Student: The target is ribosomal RNA large subunit methyltransferase H.

Target sequence: MKIRILTIGQKMPAWVLTGFEDYFKRIQPFVQTQVIELPMAKRGKNDSDADILKYCQIEGESILAALKPNEVLIALEVGGRELSTEKLADTMKSWMLEGHDIALAIGGPDGLSDQVRKAAAWHWSLSKLTMPHPMVRILLIEQLYRAMSINHNHPYHRA

Starting binder: GEKDKEEFEELIKEFEKVFPDIGTPEQREFLVKRLRRMDLNIAKFIVKNLIEFLKEQGPDGFKFVIV

Co-folded model of the target and the binder:
């Protein structure tokens, strides 16, 4: 099983990379994980609803083009299912047992396109609340590491 | 250690002062809960830089990300 994080947003501030990298390195013994940064469509100053939809479509095309054959696509979005750490751990155990390769998609500031949402096997919500963009990848990798700590009885999950 | 925990709690108080101008109390509490679960030194580093990031964004510049 491999997990690939497909995220809109390149050239993140160094502190974001530092905050992400520690958990990203620590998860590798449990599950092979990669991050693929994709370009954010450039926003204007007075974008219409139609302009915003077009940006999401451009970003979504990049996400779908980055998929590998036979990956199970999961869309991260506020409208998705919330998972407890324990439920996420069970889900990841099932992925390993079934030999699935997983692509987790993180959208840009305006979310994922309809095309990505429809292509996803299911939708996952880290929070019903929006959050600062830099925090999304950090909270995601920490949550994945915490779930794998449960599956491996590592003391991190009890902290 | 004890000093690190005290420094972290002071950073959380500063974060809570900055965040009301930009986000909701619920958004703040969610982030604080997640930061408290992380390794202390990583959480301190993240919250310190997040405070500066939010100050740079200002009241009109809070970036929404769909999760």
């Amino acid at each position: 099983m491999k997990i690939r994080i497909l995220t809109i947003g390149q050239k993140m501030p160094a502190w974001v990379l530092t905050g992400f990298e520690d958990y990203f390195k620590r998860i590798q013994p449990f599950v092979q994980t990669q991050v693929i940064e994709l370009p954010m469509a450039k926003r204007g100053k007075n974008d219409s609803d139609a302009d915003i939809l077009k940006y999401c479509q451009i970003e979504g095309e990049s996400i779908l083009a980055a998929l590998k054959p036979n990956e199970v696509l999961i869309a991260l979005e506020v409208g998705g299912r919330e998972l407890s750490t324990e439920k996420l751990a069970d889900t990841m155990k099932s992925w390993m047992l079934e030999g699935h390769d997983i692509a987790l998609a993180i959208g840009g500031p305006d979310g994922l396109s309809d095309q990505v949402r429809k292509a996803a096997a299911w939708h996952w919500s880290l929070s019903k609340l929006t959050m600062p963009h830099p925090m999304v990848r950090i909270l995601l990798i920490e949550q994945l590491y915490r779930a794998m700590s449960i599956n491996h009885n590592h003391p991190y999950h009890r902290a | 250690g004890e000093k690190d925990k005290e420094e972290f709690e002071e950073l959380i108080k500063e974060f809570e002062k900055v965040f009301p101008d930009i986000g909701t109390p619920e958004q703040r509490e969610f982030l604080v809960k997640r930061l408290r679960r992380m390794d202390l030194n990583i959480a301190k580093f993240i919250v310190k830089n997040l405070i500066e990031f939010l100050k740079e964004q200002g009241p009109d510049g809070f970036k929404f990300v769909i999760v």

All structures here are models, and every effect on binding is predicted rather than measured.

What does N49I do in the binder's third helix?

Tutor: It makes a far poorer predicted binder. N49 rests against target W15, whereas the isoleucine mutant cannot be placed reliably on the target. A greasier side chain does not automatically suit an aromatic neighbor.

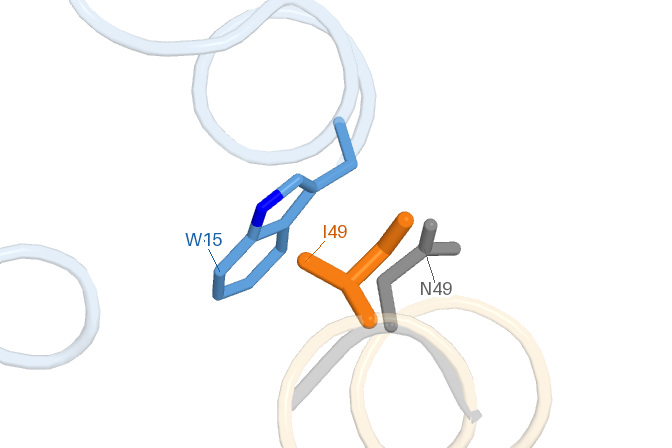
N49I is overlaid on the earlier pose near target W15, with the old side chain gray, the new one orange and the target blue. Only one of the repeated predictions is pictured each time, with dashes for its possible hydrogen bonds; a bond that most other predictions lack is treated as absent in the text.

Student: And M38D, in the loop before that helix?

Tutor: It underperforms badly in silico. M38 lies against target Y23 and E142, and aspartate leaves no dependable binding arrangement. Replacing a long nonpolar chain with a negative charge near E142 is probably unfavorable.

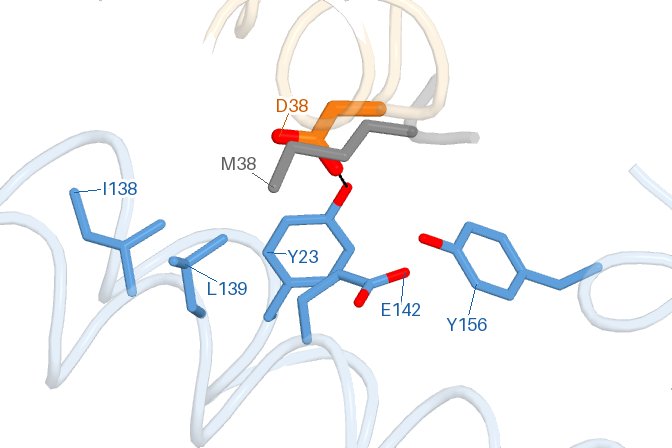
M38D is shown with target Y23, I138, L139, E142 and Y156.

Student: How about N49L?

Tutor: This is a much poorer predicted binder than the start. Leucine still meets target W15, but binder F45 loses W15 and binder I46 loses target M135. Despite some gains along helix 2, it may unsettle helix 3.

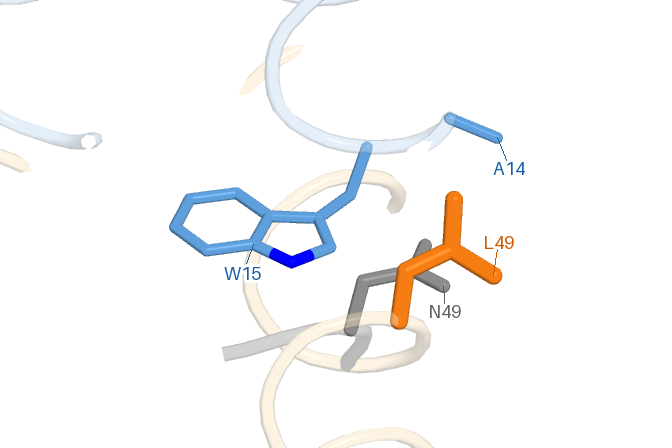
N49L is shown beside target A14 and W15.

Student: What about L50W, next door?

Tutor: It underperforms by a wide margin in silico. Tryptophan keeps target P132 and M135 but trades W15 for M131, and other contacts rearrange. The ring may be too bulky here.

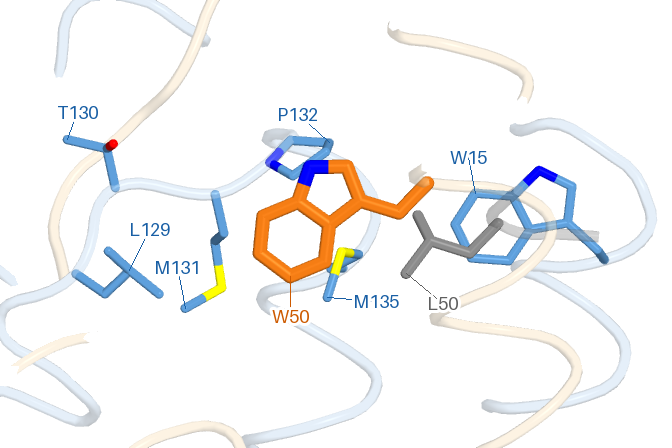
L50W is shown among target W15, M131, P132 and M135.

Student: How does N49E fare?

Tutor: The mutant is a far poorer predicted binder. Glutamate retains target W15, but binder L50 loses target P132 and M135. Asparagine beats both charged and nonpolar replacements, which contact with W15 alone does not explain.

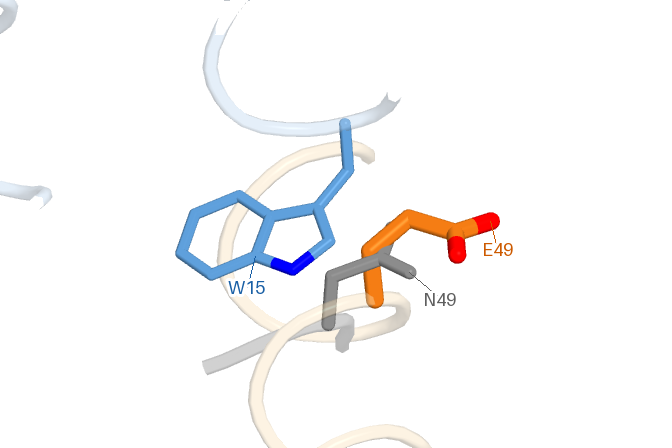
N49E is shown next to target W15.

Student: And M38I?

Tutor: It strongly underperforms in silico, so the starting design remains the incumbent. Isoleucine keeps target E142 but loses Y23. Taken with aspartate, this suggests that methionine's flexible, nonpolar reach matters.

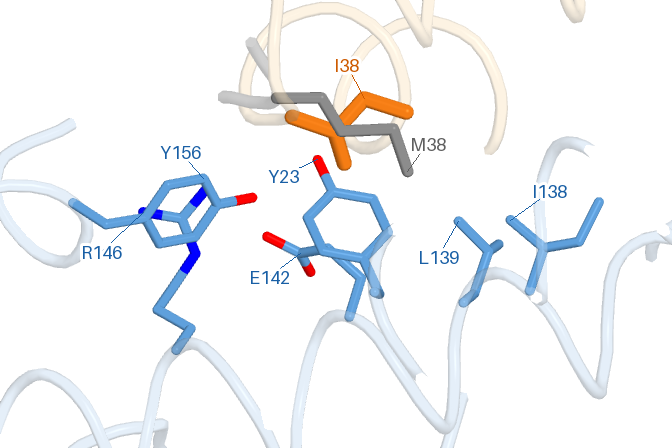
M38I is shown with nearby target residues, including Y23 and E142.

Student: What happens with F53W, in helix 3?

Tutor: It is a better predicted binder and becomes the incumbent. Tryptophan preserves phenylalanine's contacts with target W15 and P134 and adds P132. Proline rings sit well against aromatic faces, so the broader ring plausibly covers this patch better.

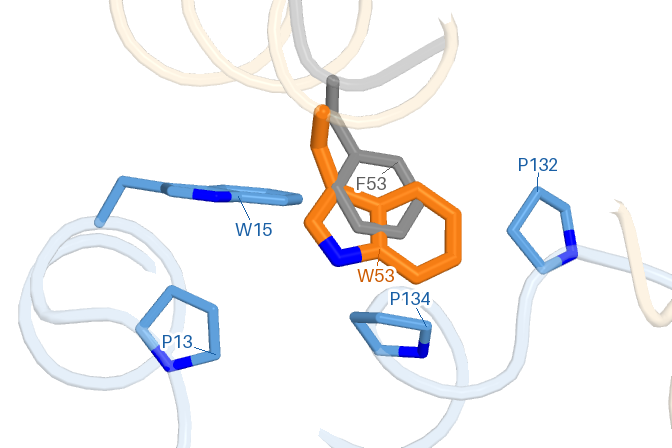
F53W is shown with target P13, W15, P132 and P134.

Student: With W53 in place, what does I46K do?

Tutor: It underperforms severely in silico. I46, in helix 3, nestles against target G19 and M135, while the lysine mutant has no trustworthy placement. Burying a charge on that nonpolar surface is probably costly.

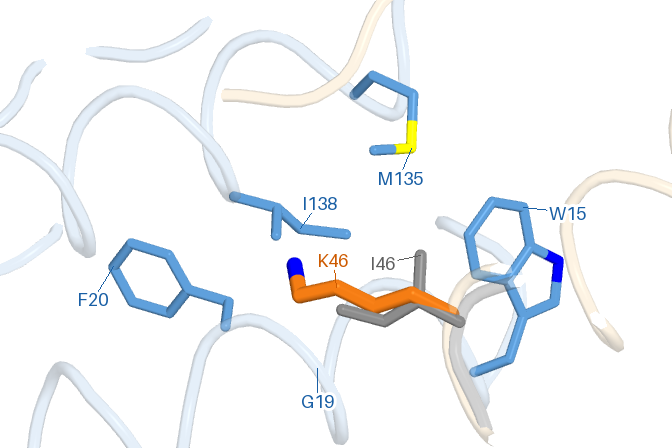
I46K is overlaid on the earlier pose among target W15, G19, F20, M135 and I138.

Student: And L50H?

Tutor: That gives a much poorer predicted binder. Leucine's place against target W15, P132 and M135 gives way to an uncertain complex. With tryptophan also disfavored, this site seems to prefer a moderately sized aliphatic chain to a ring.

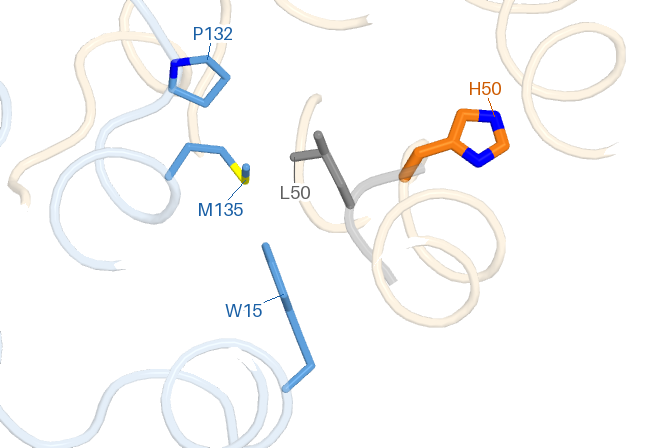
L50H is overlaid on the earlier pose near target W15, P132 and M135.

Student: What about I66G, in the binder's tail?

Tutor: It outperforms the incumbent in silico and is carried forward with F53W. Isoleucine only grazes target E77, V78, T130 and M131, and glycine still brushes all but M131. Binder K63 gains target P109 and D110, and binder F30 gains target L129, although binder L31 and W53 lose target P132. Glycine's flexibility may let the tail settle at little cost.

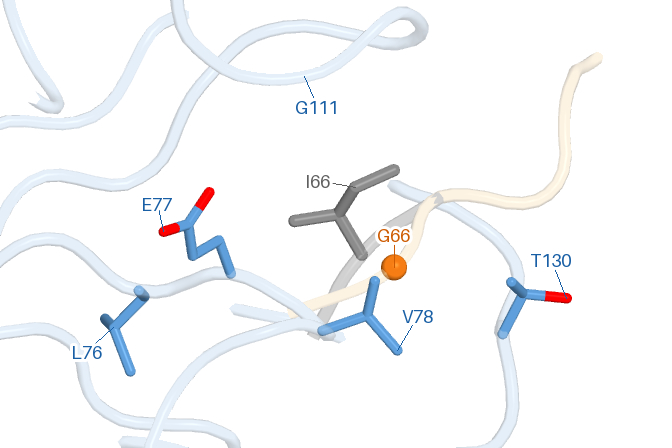
I66G is shown with target L76, E77, V78, G111 and T130.

Student: What follows from G66L?

Tutor: The result is a poorer predicted binder, so glycine stays. Leucine presses more firmly on target V78 and T130, but binder F30 loses target L129 and M131. Both leucine and isoleucine trail glycine, suggesting that backbone freedom outweighs local packing here.

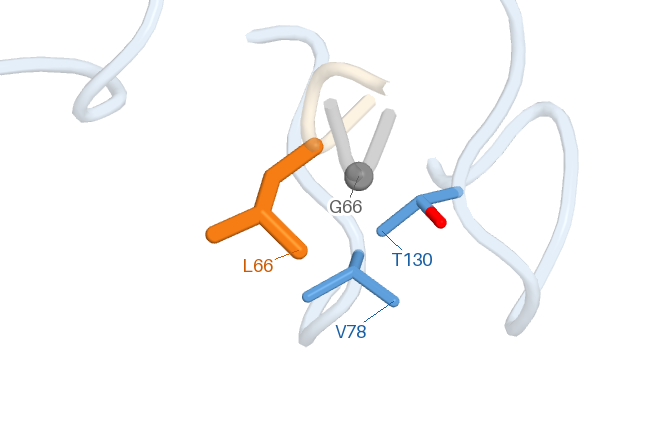
G66L is shown beside target V78 and T130.

Student: How does F62V, earlier in the tail, compare?

Tutor: It outperforms in silico and joins F53W/I66G in the incumbent. Valine touches target P132 just as phenylalanine does, and binder K63 loses some packing against target D110. A small nonpolar group evidently suffices, but the contacts do not explain the gain.

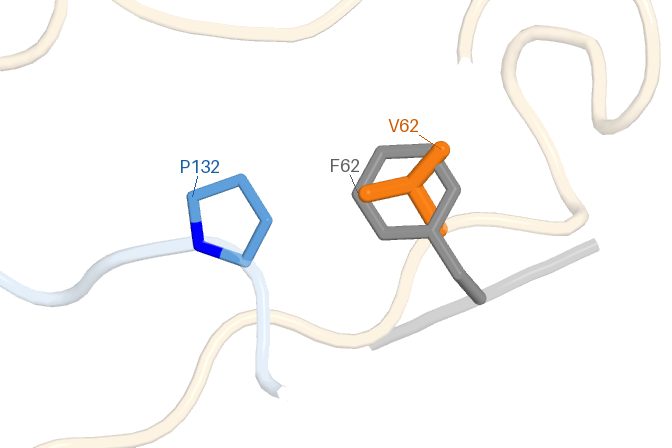
F62V is shown next to target P132.

Student: And R34Q, in helix 2?

Tutor: It is about level in silico, so R34 stays. Glutamine still lies against target L139 but gives up the hydrogen bond to its backbone and the salt bridge to target E142. Those bonds seem dispensable, or contacts gained elsewhere compensate.

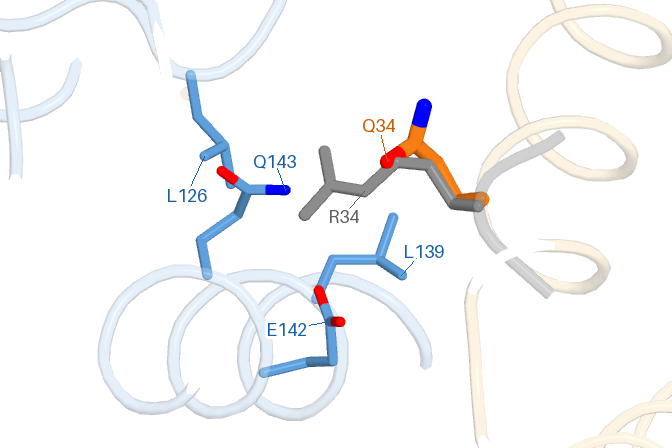
R34Q is shown with target L126, L139, E142 and Q143.

Student: What does F45D do in helix 3?

Tutor: Predicted binding is essentially unchanged, and the incumbent stands. Phenylalanine leans on target W15 and T18, while aspartate makes no lasting contact. Gains elsewhere, including binder W53 reaching target P13, may offset the loss.

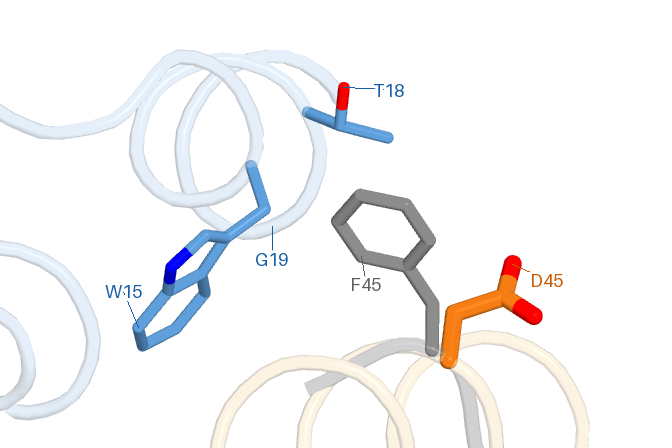
F45D is shown near target W15, T18 and G19.

Student: What about V65F, in the tail?

Tutor: It is a comparable predicted binder and is not adopted. Phenylalanine keeps valine's contacts with target P109 and H133 and its backbone hydrogen bond to M131, adding M40, G107, G108 and V136. However, binder K63 loses target P109 and its salt bridge to D110, perhaps canceling the benefit.

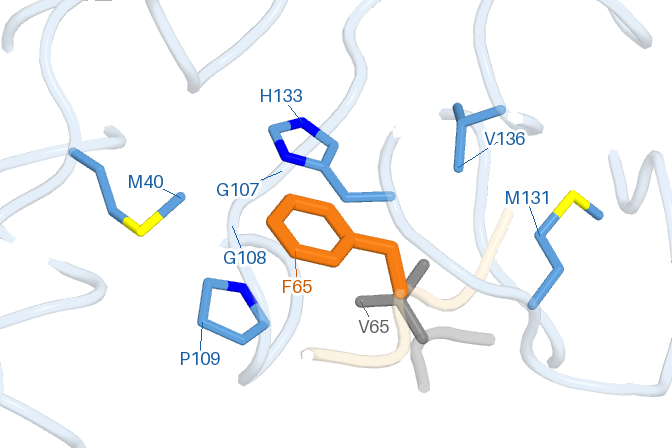
V65F is shown among target M40, G107, G108, P109, M131, H133 and V136.

Student: And I46R?

Tutor: It underperforms the incumbent heavily in silico. Arginine keeps target G19 and forms a salt bridge with D22 but loses M135, while binder F45 comes away from target W15 and T18. As with lysine, a long charged chain seems ill suited to this spot.

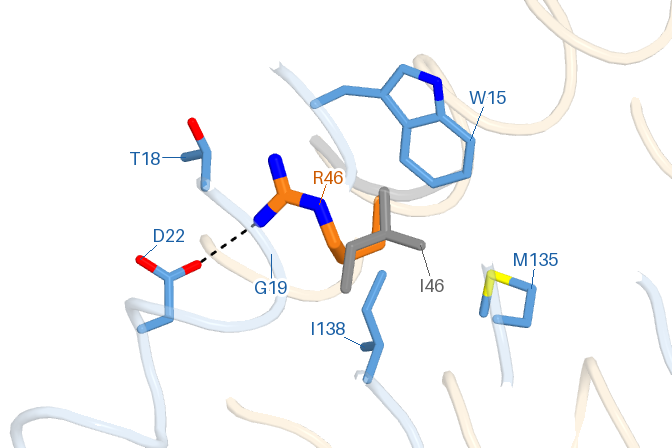
I46R is shown with target W15, T18, G19, D22, M135 and I138.

Student: Which design is best overall?

Tutor: F53W/F62V/I66G, a far better predicted binder than the start, with a confidently modeled interface.

Final sequence: GEKDKEEFEELIKEFEKVFPDIGTPEQREFLVKRLRRMDLNIAKFIVKNLIEWLKEQGPDGVKFVGV

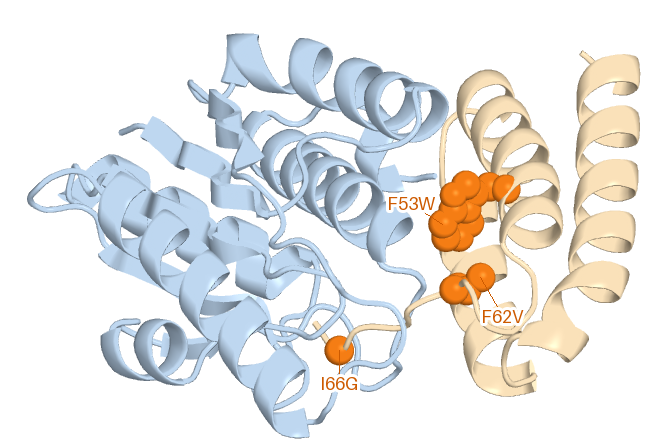
The final complex shows the target in pale blue and the binder in pale orange, with the F53W/F62V/I66G substitutions as orange spheres.

Student: What does this target want from a binder?

Tutor: The predictions favor well-fitted nonpolar coverage of target W15, G19, P134 and M135. On the binder, that means isoleucine at 46, leucine at 50 and a broad tryptophan ring at 53, alongside a small, neutral asparagine at 49. Methionine is preferred at 38, where it reaches target Y23 and E142.

The binder's tail forms backbone hydrogen bonds with target L126, M131 and H133, and does best with compact valine at 62 and flexible glycine at 66. Binder positions 34, 45 and 65 each tolerate the one replacement tried.

The predictions argue against positive charge at 46, rings at 50, shorter chains at 38, aliphatic or acidic replacements at 49, and bulk at 66. They reward the fit of the whole interface more than any extra contact at a single position.